# An antibody Fv against ThiS

Let's begin with a phenylalanine. It sits at the end of a strand in ThiS, a sulfur carrier protein from Bacillales, just before the chain runs out in a tail of glycines. Our antibody Fv gathers around it.

Here is the target: MNLLINGETYHLDVTTLKEVVTYFGLQEGLVVTEIDGKIIDRSKWLNTKVEDGMTIELVHFVGGG

And here is the starting Fv: VH: QVQLVQSGAEVKKPGSSVKVSCKASGGSISYHAISWVRQAPGQGLEWMGWIIPILGVTNYAQKFQGRVIITADESSNTAYMELNSLKSEDTAVYYCAKIKNAYRVGEESTATRAMDIWGQGTMVTVSS VL: DIVLTQTPLSLPVSLGDQASISCRSSQSLLDSDGNTYFHWYLQKPGQSPKLLIYKVSNRASGVPDRFSGSGSGTDFTLKISRVEAEDLGVYFCSQAVTGRPITFGAGTKLELK

This is the structural model for those sequences.
Amino acid sequence: MNLLINGETYHLDVTTLKEVVTYFGLQEGLVVTEIDGKIIDRSKWLNTKVEDGMTIELVHFVGGG
Amino acid sequence: QVQLVQSGAEVKKPGSSVKVSCKASGGSISYHAISWVRQAPGQGLEWMGWIIPILGVTNYAQKFQGRVIITADESSNTAYMELNSLKSEDTAVYYCAKIKNAYRVGEESTATRAMDIWGQGTMVTVSS
Amino acid sequence: DIVLTQTPLSLPVSLGDQASISCRSSQSLLDSDGNTYFHWYLQKPGQSPKLLIYKVSNRASGVPDRFSGSGSGTDFTLKISRVEAEDLGVYFCSQAVTGRPITFGAGTKLELK
């Protein structure tokens, strides 16, 4: 399916938002996800279905201090 | 363009608590860390801890663990630092500062971990 | 905790002088991601600190090019090629290494002779 992730088009074989985060190899406790401008809490990622043409924003925080 | 404005000076008695606010304008605090740093009169800078408001994640310096509580209210774009069981050695100027520690996945990291915007400071005087 | 040792603690200058401030870390500041999270701040009299240099050598927005930072590992230097009156104040080095408390040097006061 086609997903717009951080302004770039990705062709991914995924079903859930958790699978999108896993595709990028991110540390989940330091990631914020938005679908179509709405933040999706980490506890909901496994049960959040992604659909063709969705706009997804992924922000990763670097730990320090 | 972002500005951090802190609450006014406070005079406190030993054993009491203080809660300092840090309100941002010109940008959201959600996608940053907000750090708290204090400076005793004539002394250097001492880091107390930070919060990442959108995640609710905090990190405290061990010296302040158990006495400091750092919180944020995203709806008012405000961070808070509460220091309990005040002692005379807690007399200082307390600063909030914004840390750039986030980046968009798939892009080169622009995170610096530097305190790039500081509040004006809040004087807290602890005396009997 | 990572200790940062600044030298000198006081640096008297005349306007137009070159100035150099050293900061030495008790351990390497090279982080696991290959970055060095080492910064310089300037606190002018009566003001909050302001970011001057981030990640060793990058000038913050609005910082004149007479300021330069350098170093690696444990040894870092801030240089001012021609000191101006607006440069007077206290300079602090700082580190933000992964998994460690943020720490500051004791400060270097740049002041007129």
């Amino acid at each position: 399916m086609n997903l717009l992730i951080n302004g770039e088009t990705y062709h991914l074989d995924v079903t859930t938002l958790k699978e999108v985060v896993t595709y990028f190899g991110l540390q989940e406790g330091l990631v914020v996800t938005e679908i179509d401008g709405k933040i999706i809490d980490r506890s909901k990622w496994l049960n959040t279905k992604v659909e063709d043409g969705m706009t997804i924003e992924l922000v990763h925080f670097v730990g320090g201090g | 363009q972002v500005q951090l404005v802190q609450s006014g000076a406070e005079v406190k008695k030993p054993g009491s608590s203080v809660k300092v606010s840090c309100k941002a304008s010109g940008g959201s605090i959600s996608y940053h860390a907000i750090s708290w740093v204090r400076q005793a009169p004539g002394q250097g800078l001492e880091w107390m801890g930070w919060i990442i408001p959108i995640l609710g994640v905090t990190n405290y310096a061990q010296k302040f663990q158990g006495r400091v509580i750092i919180t944020a209210d995203e709806s008012s774009n405000t961070a808070y630092m509460e220091l309990n069981s005040l002692k005379s050695e807690d007399t200082a100027v307390y600063y909030c500062a914004k840390i750039k520690n986030a980046y968009r996945v798939g892009e080169e990291s622009t995170a610096t971990r530097a305190m790039d915007i500081w509040g004006q400071g809040t004087m807290v005087t602890v005396s009997s | 905790d990572i200790v940062l040792t600044q030298t000198p603690l006081s640096l008297p200058v005349s306007l137009g002088d070159q100035a150099s401030i050293s900061c030495r870390s008790s351990q390497s500041l090279l982080d696991s991601d290959g970055n060095t999270y080492f910064h310089w701040y300037l606190q002018k009299p009566g003001q909050s600190p302001k970011l001057l240099i981030y990640k060793v050598s990058n000038r913050a927005s609005g910082v004149p090019d007479r300021f330069s930072g350098s170093g690696s590992g444990t040894d870092f230097t801030l240089k001012i090629s021609r000191v101006e009156a607006e440069d007077l104040g206290v300079y602090f080095c700082s580190q933000a290494v992964t998994g460690r408390p943020i720490t500051f040097g004791a400060g270097t006061k740049l002041e007129l002779k």

Nothing you will see comes from a lab: every structure and every outcome is computed. Binder residues carry VH or VL and are numbered sequentially along each chain, not by an antibody scheme. Unprefixed residues belong to the target.

Our phenylalanine is F61. At the start, VH Y31, VH I52, VH I54, VH L55 and VH A102 pack against it. CDR-H3 makes backbone hydrogen bonds with L58, H60 and V62, while both chains meet the tail, G63 to G65. We compare each mutant with the best design so far, the incumbent.

## CDR-H3 and the side of F61

In the VH R104→L mutant, the binder's predicted hold on the target is essentially unchanged. This CDR-H3 arginine forms a salt bridge with E57, packs against N6 and hydrogen-bonds to its backbone. Leucine keeps only the packing, so those polar contacts apparently add little on balance. We keep arginine.

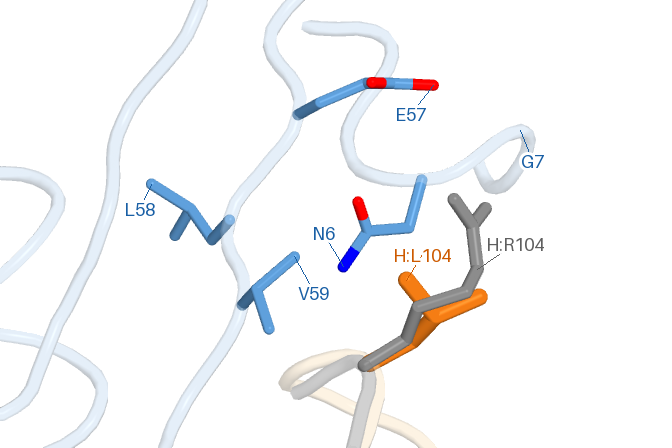
VH R104→L near N6 and E57, with the old side chain in gray, the new one in orange and target residues in blue. In every panel, a dashed line is a polar contact in that particular model; a bond that most other predictions lack is treated as absent in the text.

Relative to the incumbent, VH Y103→H is predicted to favor complex formation. Tyrosine, in CDR-H3, lies against H60 and V62 and hydrogen-bonds to H60. Histidine retains just the backbone pairing with H60, so the contacts don't explain the gain, though a smaller polar ring may fit more comfortably. This mutant becomes the incumbent.

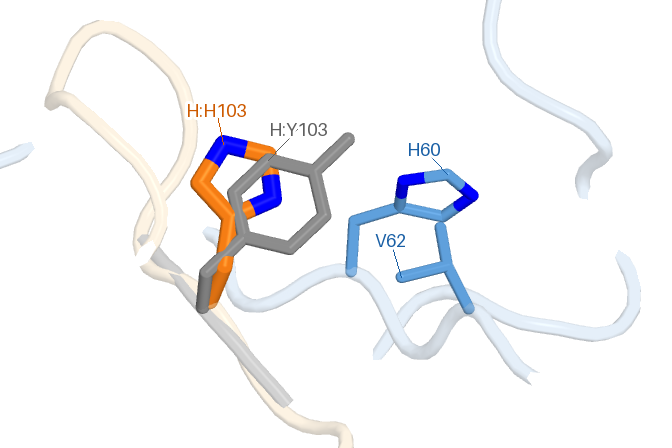
VH Y103→H beside H60 and V62.

Should we make VH L55→F/N101→R, recognition is expected to deteriorate sharply. In CDR-H2, the leucine nestles against L30, V32 and F61; in CDR-H3, the asparagine pairs its backbone with V62. The mutant cannot be placed reliably on the target. Either larger side chain could crowd the site, and we adopt neither.

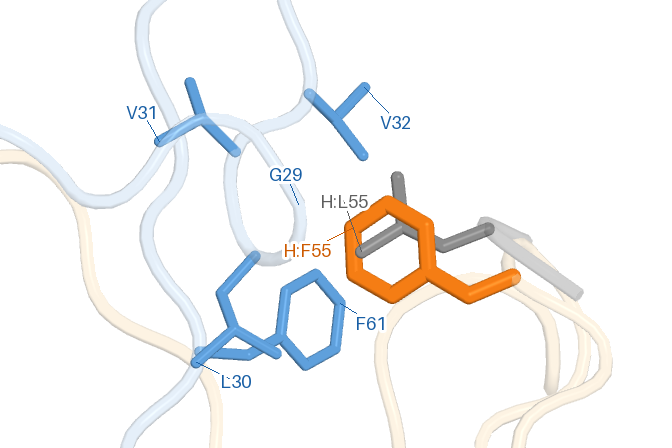
VH L55→F with L30, V32 and F61.

With VH E107→K, the modelled hold is stronger. The CDR-H3 glutamate only grazes N6. Lysine packs against N6, hydrogen-bonds to its backbone and forms a salt bridge with E8. Reversing the charge plausibly turns an unfriendly acidic neighbor into a partner. We carry it forward.

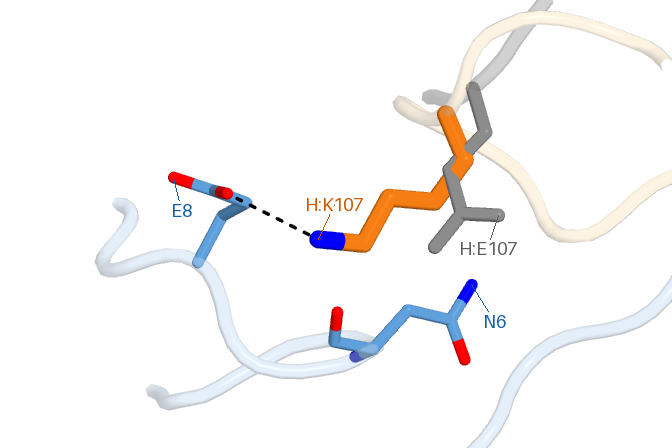
VH E107→K beside N6 and E8.

## The glycine tail

VH R113→G together with VL R100→Q seems, in the prediction, to favor the complex. The CDR-H3 arginine rests on V62 and G63, and the CDR-L3 arginine pairs its backbone with G65; their replacements hardly reach the target. Elsewhere, VH I99 now meets G64, VH N101 meets F61, and VH H103 adds a hydrogen bond to H60. VH Y31 lets go of E34 and F61, and VH N59 loses its bond to G65.

Removing bulk may let the tail settle differently, but we can't divide the credit. Both changes enter the incumbent.

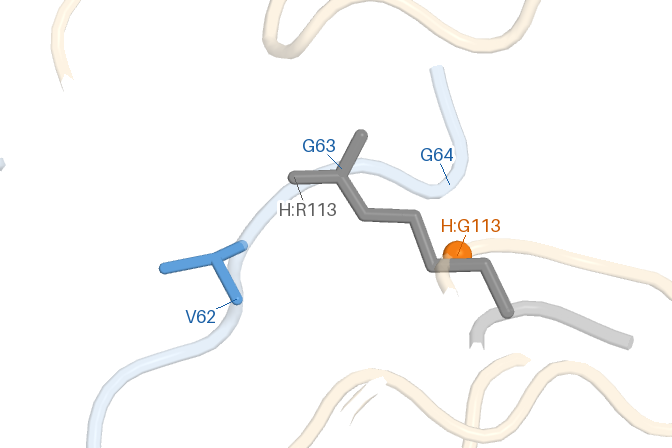
VH R113→G beside V62, G63 and G64.

Make VH G113→R/VL G99→N, and predicted recognition deteriorates. The restored arginine again leans on V62 and G63, while the CDR-L3 asparagine brushes G63 and G64 instead of G65. VH Y31 recovers its old contacts, but VH I99 leaves G64 and VH N101 leaves F61. That resembles a partial reversal of the previous rearrangement, although the VL change may contribute. Both glycines stay.

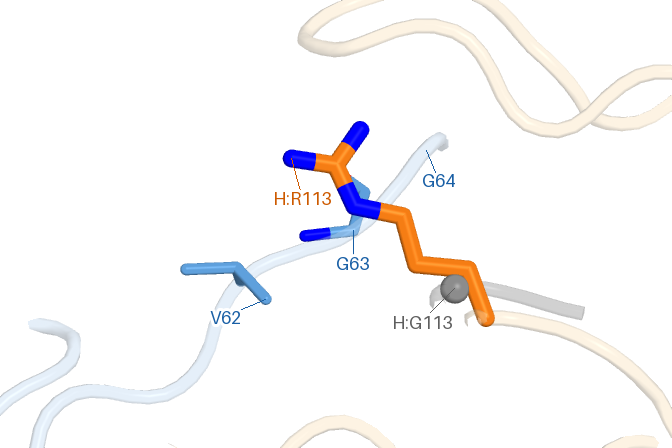
VH G113→R with V62, G63 and G64.

In the VH N59→S mutant, the computed hold is about the same. By now this CDR-H2 asparagine only skims G65, and the shorter serine makes no lasting contact. There seems to be little to lose, and the incumbent stands.

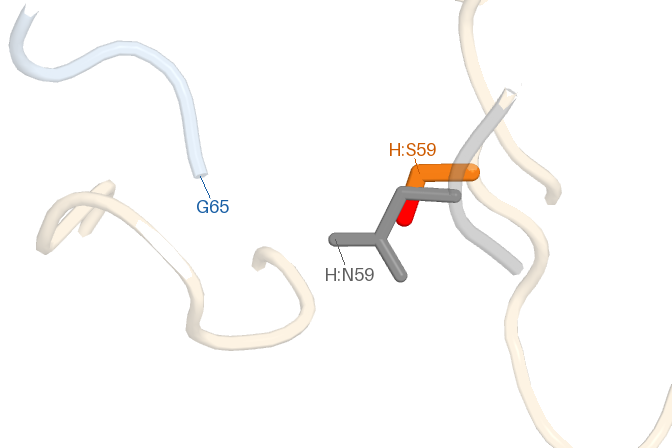
VH N59→S near G65.

## Around H60 and F61

Against the incumbent, VH A102→S is predicted to disfavor complex formation. Both residues at this CDR-H3 position pack against F61. With serine, VH R104 regains a hydrogen bond to the backbone of N6, but VH N101 slips off F61. A hydroxyl is probably a poorer neighbor for that ring than a plain methyl, so we keep alanine.

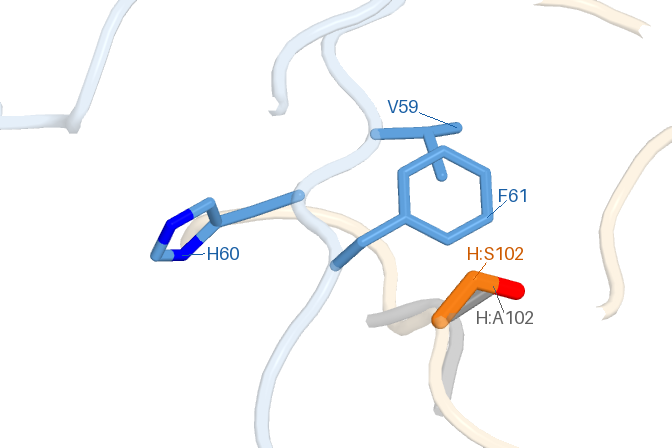
VH A102→S beside V59, H60 and F61.

Should we make VH H103→F, recognition is expected to decline. Phenylalanine preserves the backbone pairing with H60, but gives up histidine's other hydrogen bond and its packing there, touching V62 instead. VH V105 also loses touch with H60. Tyrosine could hydrogen-bond here and still trailed histidine, so ring size may matter alongside polarity. Histidine stays.

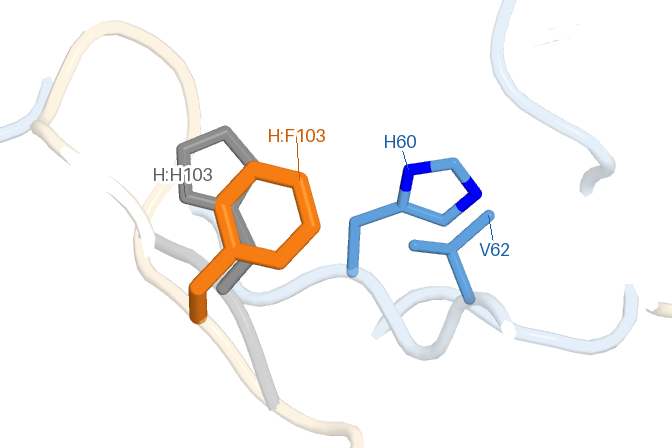
VH H103→F with H60 and V62.

For VH I52→L, the predicted hold is much as before. Either isomer packs against F61 from CDR-H2, which suggests that this spot accepts an aliphatic side chain of this size with either branching. We retain isoleucine.

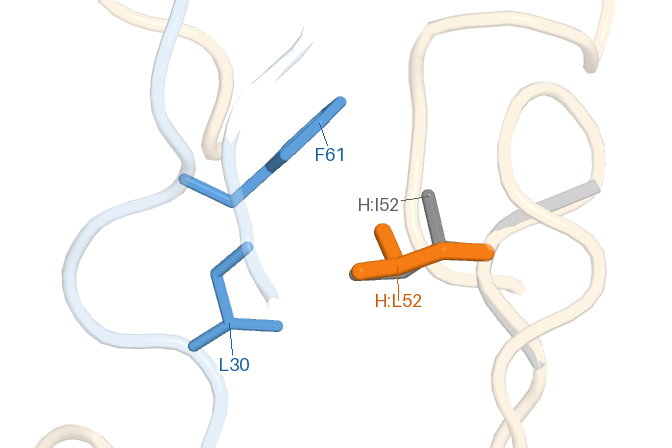
VH I52→L near L30 and F61.

VH N59→I/N101→L appears, by computation, to strongly disfavor the complex. Isoleucine loses the faint touch on G65, while leucine keeps asparagine's packing on F61 and backbone bond to V62. The losses show up along the tail, where VH W50 and VL I102 stop packing against G65, and VH I99 against G64. Either new hydrophobic group might unsettle the tail; we take neither.

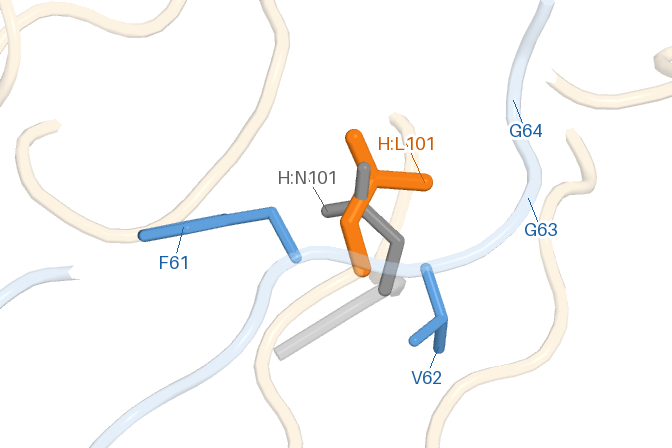
VH N101→L beside F61, V62, G63 and G64.

Introduce VH N101→G/VL Y37→Q, and modelled recognition falls steeply. The asparagine contacts F61 and V62, and the CDR-L1 tyrosine covers V62 and G63. No trustworthy binding arrangement emerges for the mutant. Glycine could loosen CDR-H3, and glutamine removes an aromatic surface, but we can't separate the two. The incumbent remains.

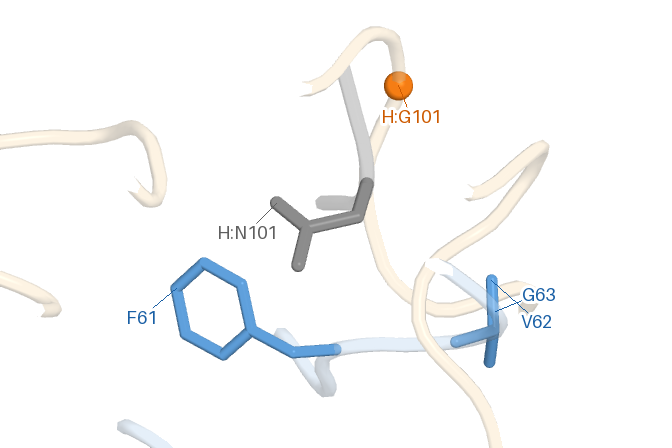
VH N101→G with F61, V62 and G63, the mutant overlaid on the earlier design's pose.

## The flanks of the site and the base of the tail

In the VH V57→A mutant, the predicted hold is far weaker. This CDR-H2 valine makes only glancing contact with G29, yet with alanine the complex has no dependable pose. The contacts don't account for that; perhaps valine supports the shape of its loop. We keep it.

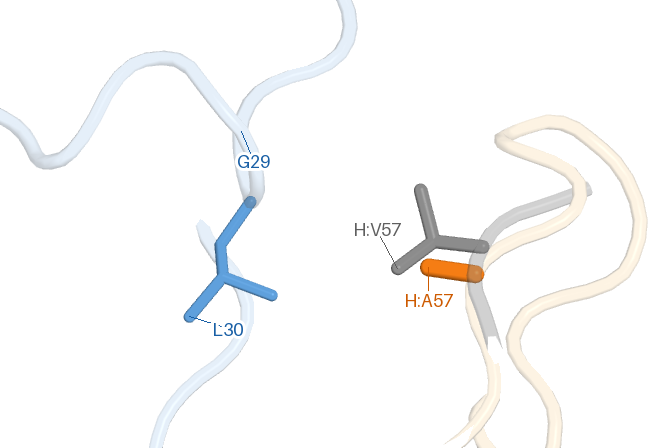
VH V57→A near G29 and L30.

Relative to the incumbent, VH V105→F is predicted to disfavor complex formation heavily. This CDR-H3 valine tucks among F24, L26, L58 and H60, with its backbone hydrogen-bonded to N6 and L58. Phenylalanine loses all of that and merely brushes E8. The whole pose shifts, pulling VH I54 off F61 and breaking the bond from VH W50 to G64. The ring is probably too large for the pocket, and valine stays.

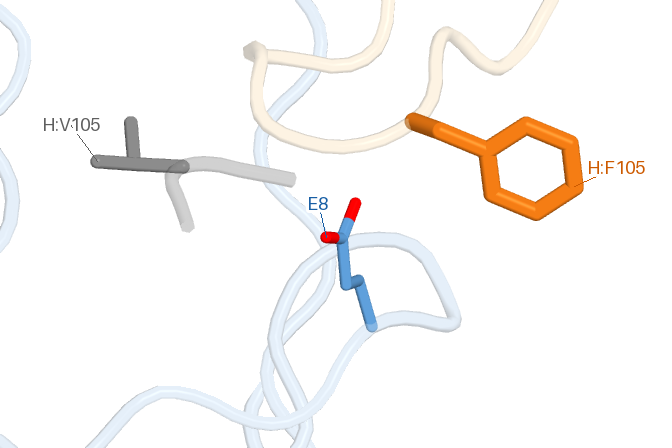
VH V105→F near E8, with the old binder overlaid on the new pose.

Should we make VH G113→Q, recognition is expected to worsen. Where glycine hardly touches the tail, glutamine packs against V62 and G63 and hydrogen-bonds to the backbone of G64. Yet, just as with arginine, VH I99 leaves G64 and VH N101 leaves F61. This change stands alone, so it supports the idea that a long side chain here displaces more useful packing. We keep glycine.

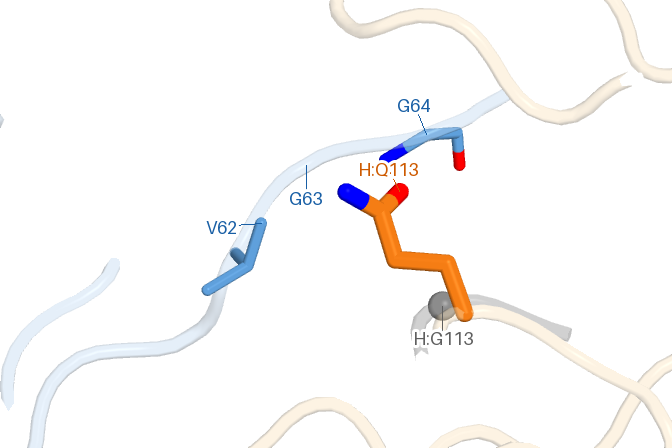
VH G113→Q beside V62, G63 and G64.

## What ThiS wants from a binder

The best design carries VH Y103→H/E107→K/R113→G and VL R100→Q. Its interface is modelled with confidence, and it is predicted to bind far better than the start.

Here is its sequence: VH: QVQLVQSGAEVKKPGSSVKVSCKASGGSISYHAISWVRQAPGQGLEWMGWIIPILGVTNYAQKFQGRVIITADESSNTAYMELNSLKSEDTAVYYCAKIKNAHRVGKESTATGAMDIWGQGTMVTVSS VL: DIVLTQTPLSLPVSLGDQASISCRSSQSLLDSDGNTYFHWYLQKPGQSPKLLIYKVSNRASGVPDRFSGSGSGTDFTLKISRVEAEDLGVYFCSQAVTGQPITFGAGTKLELK

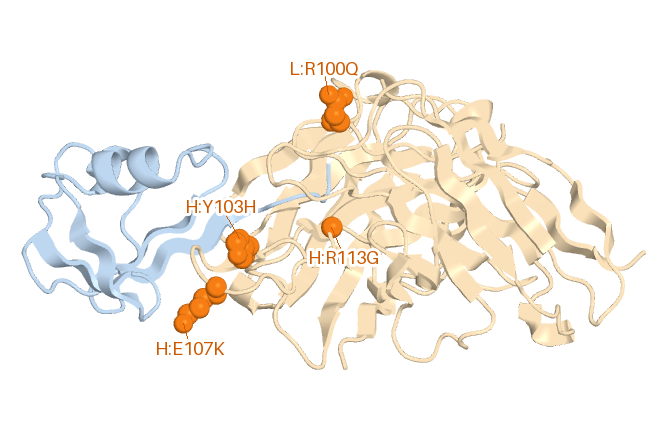
The final complex, with the target in pale blue, the binder in pale orange and side chains that differ from the start as orange spheres.

So what do the predictions favor? Around F61, they favor nonpolar packing from VH I52, VH I54, VH L55 and VH A102, with leucine also acceptable at VH 52. Along the strand, they favor CDR-H3 backbone pairing, histidine at VH 103 facing H60, and a compact valine at VH 105 against F24, L26 and L58. Near E8 they prefer lysine at VH 107, whereas the salt bridge to E57 looks dispensable.

The tail appears to want room, with glycine at VH 113 and contacts from VH W50, VH I99, VL Y37 and CDR-L3.

The predictions argue against an aromatic ring at VH 105, a hydroxyl at VH 102, long side chains at VH 113 and trimming VH V57. Keeping VH N101 also looks prudent, although it is only ever changed alongside another residue.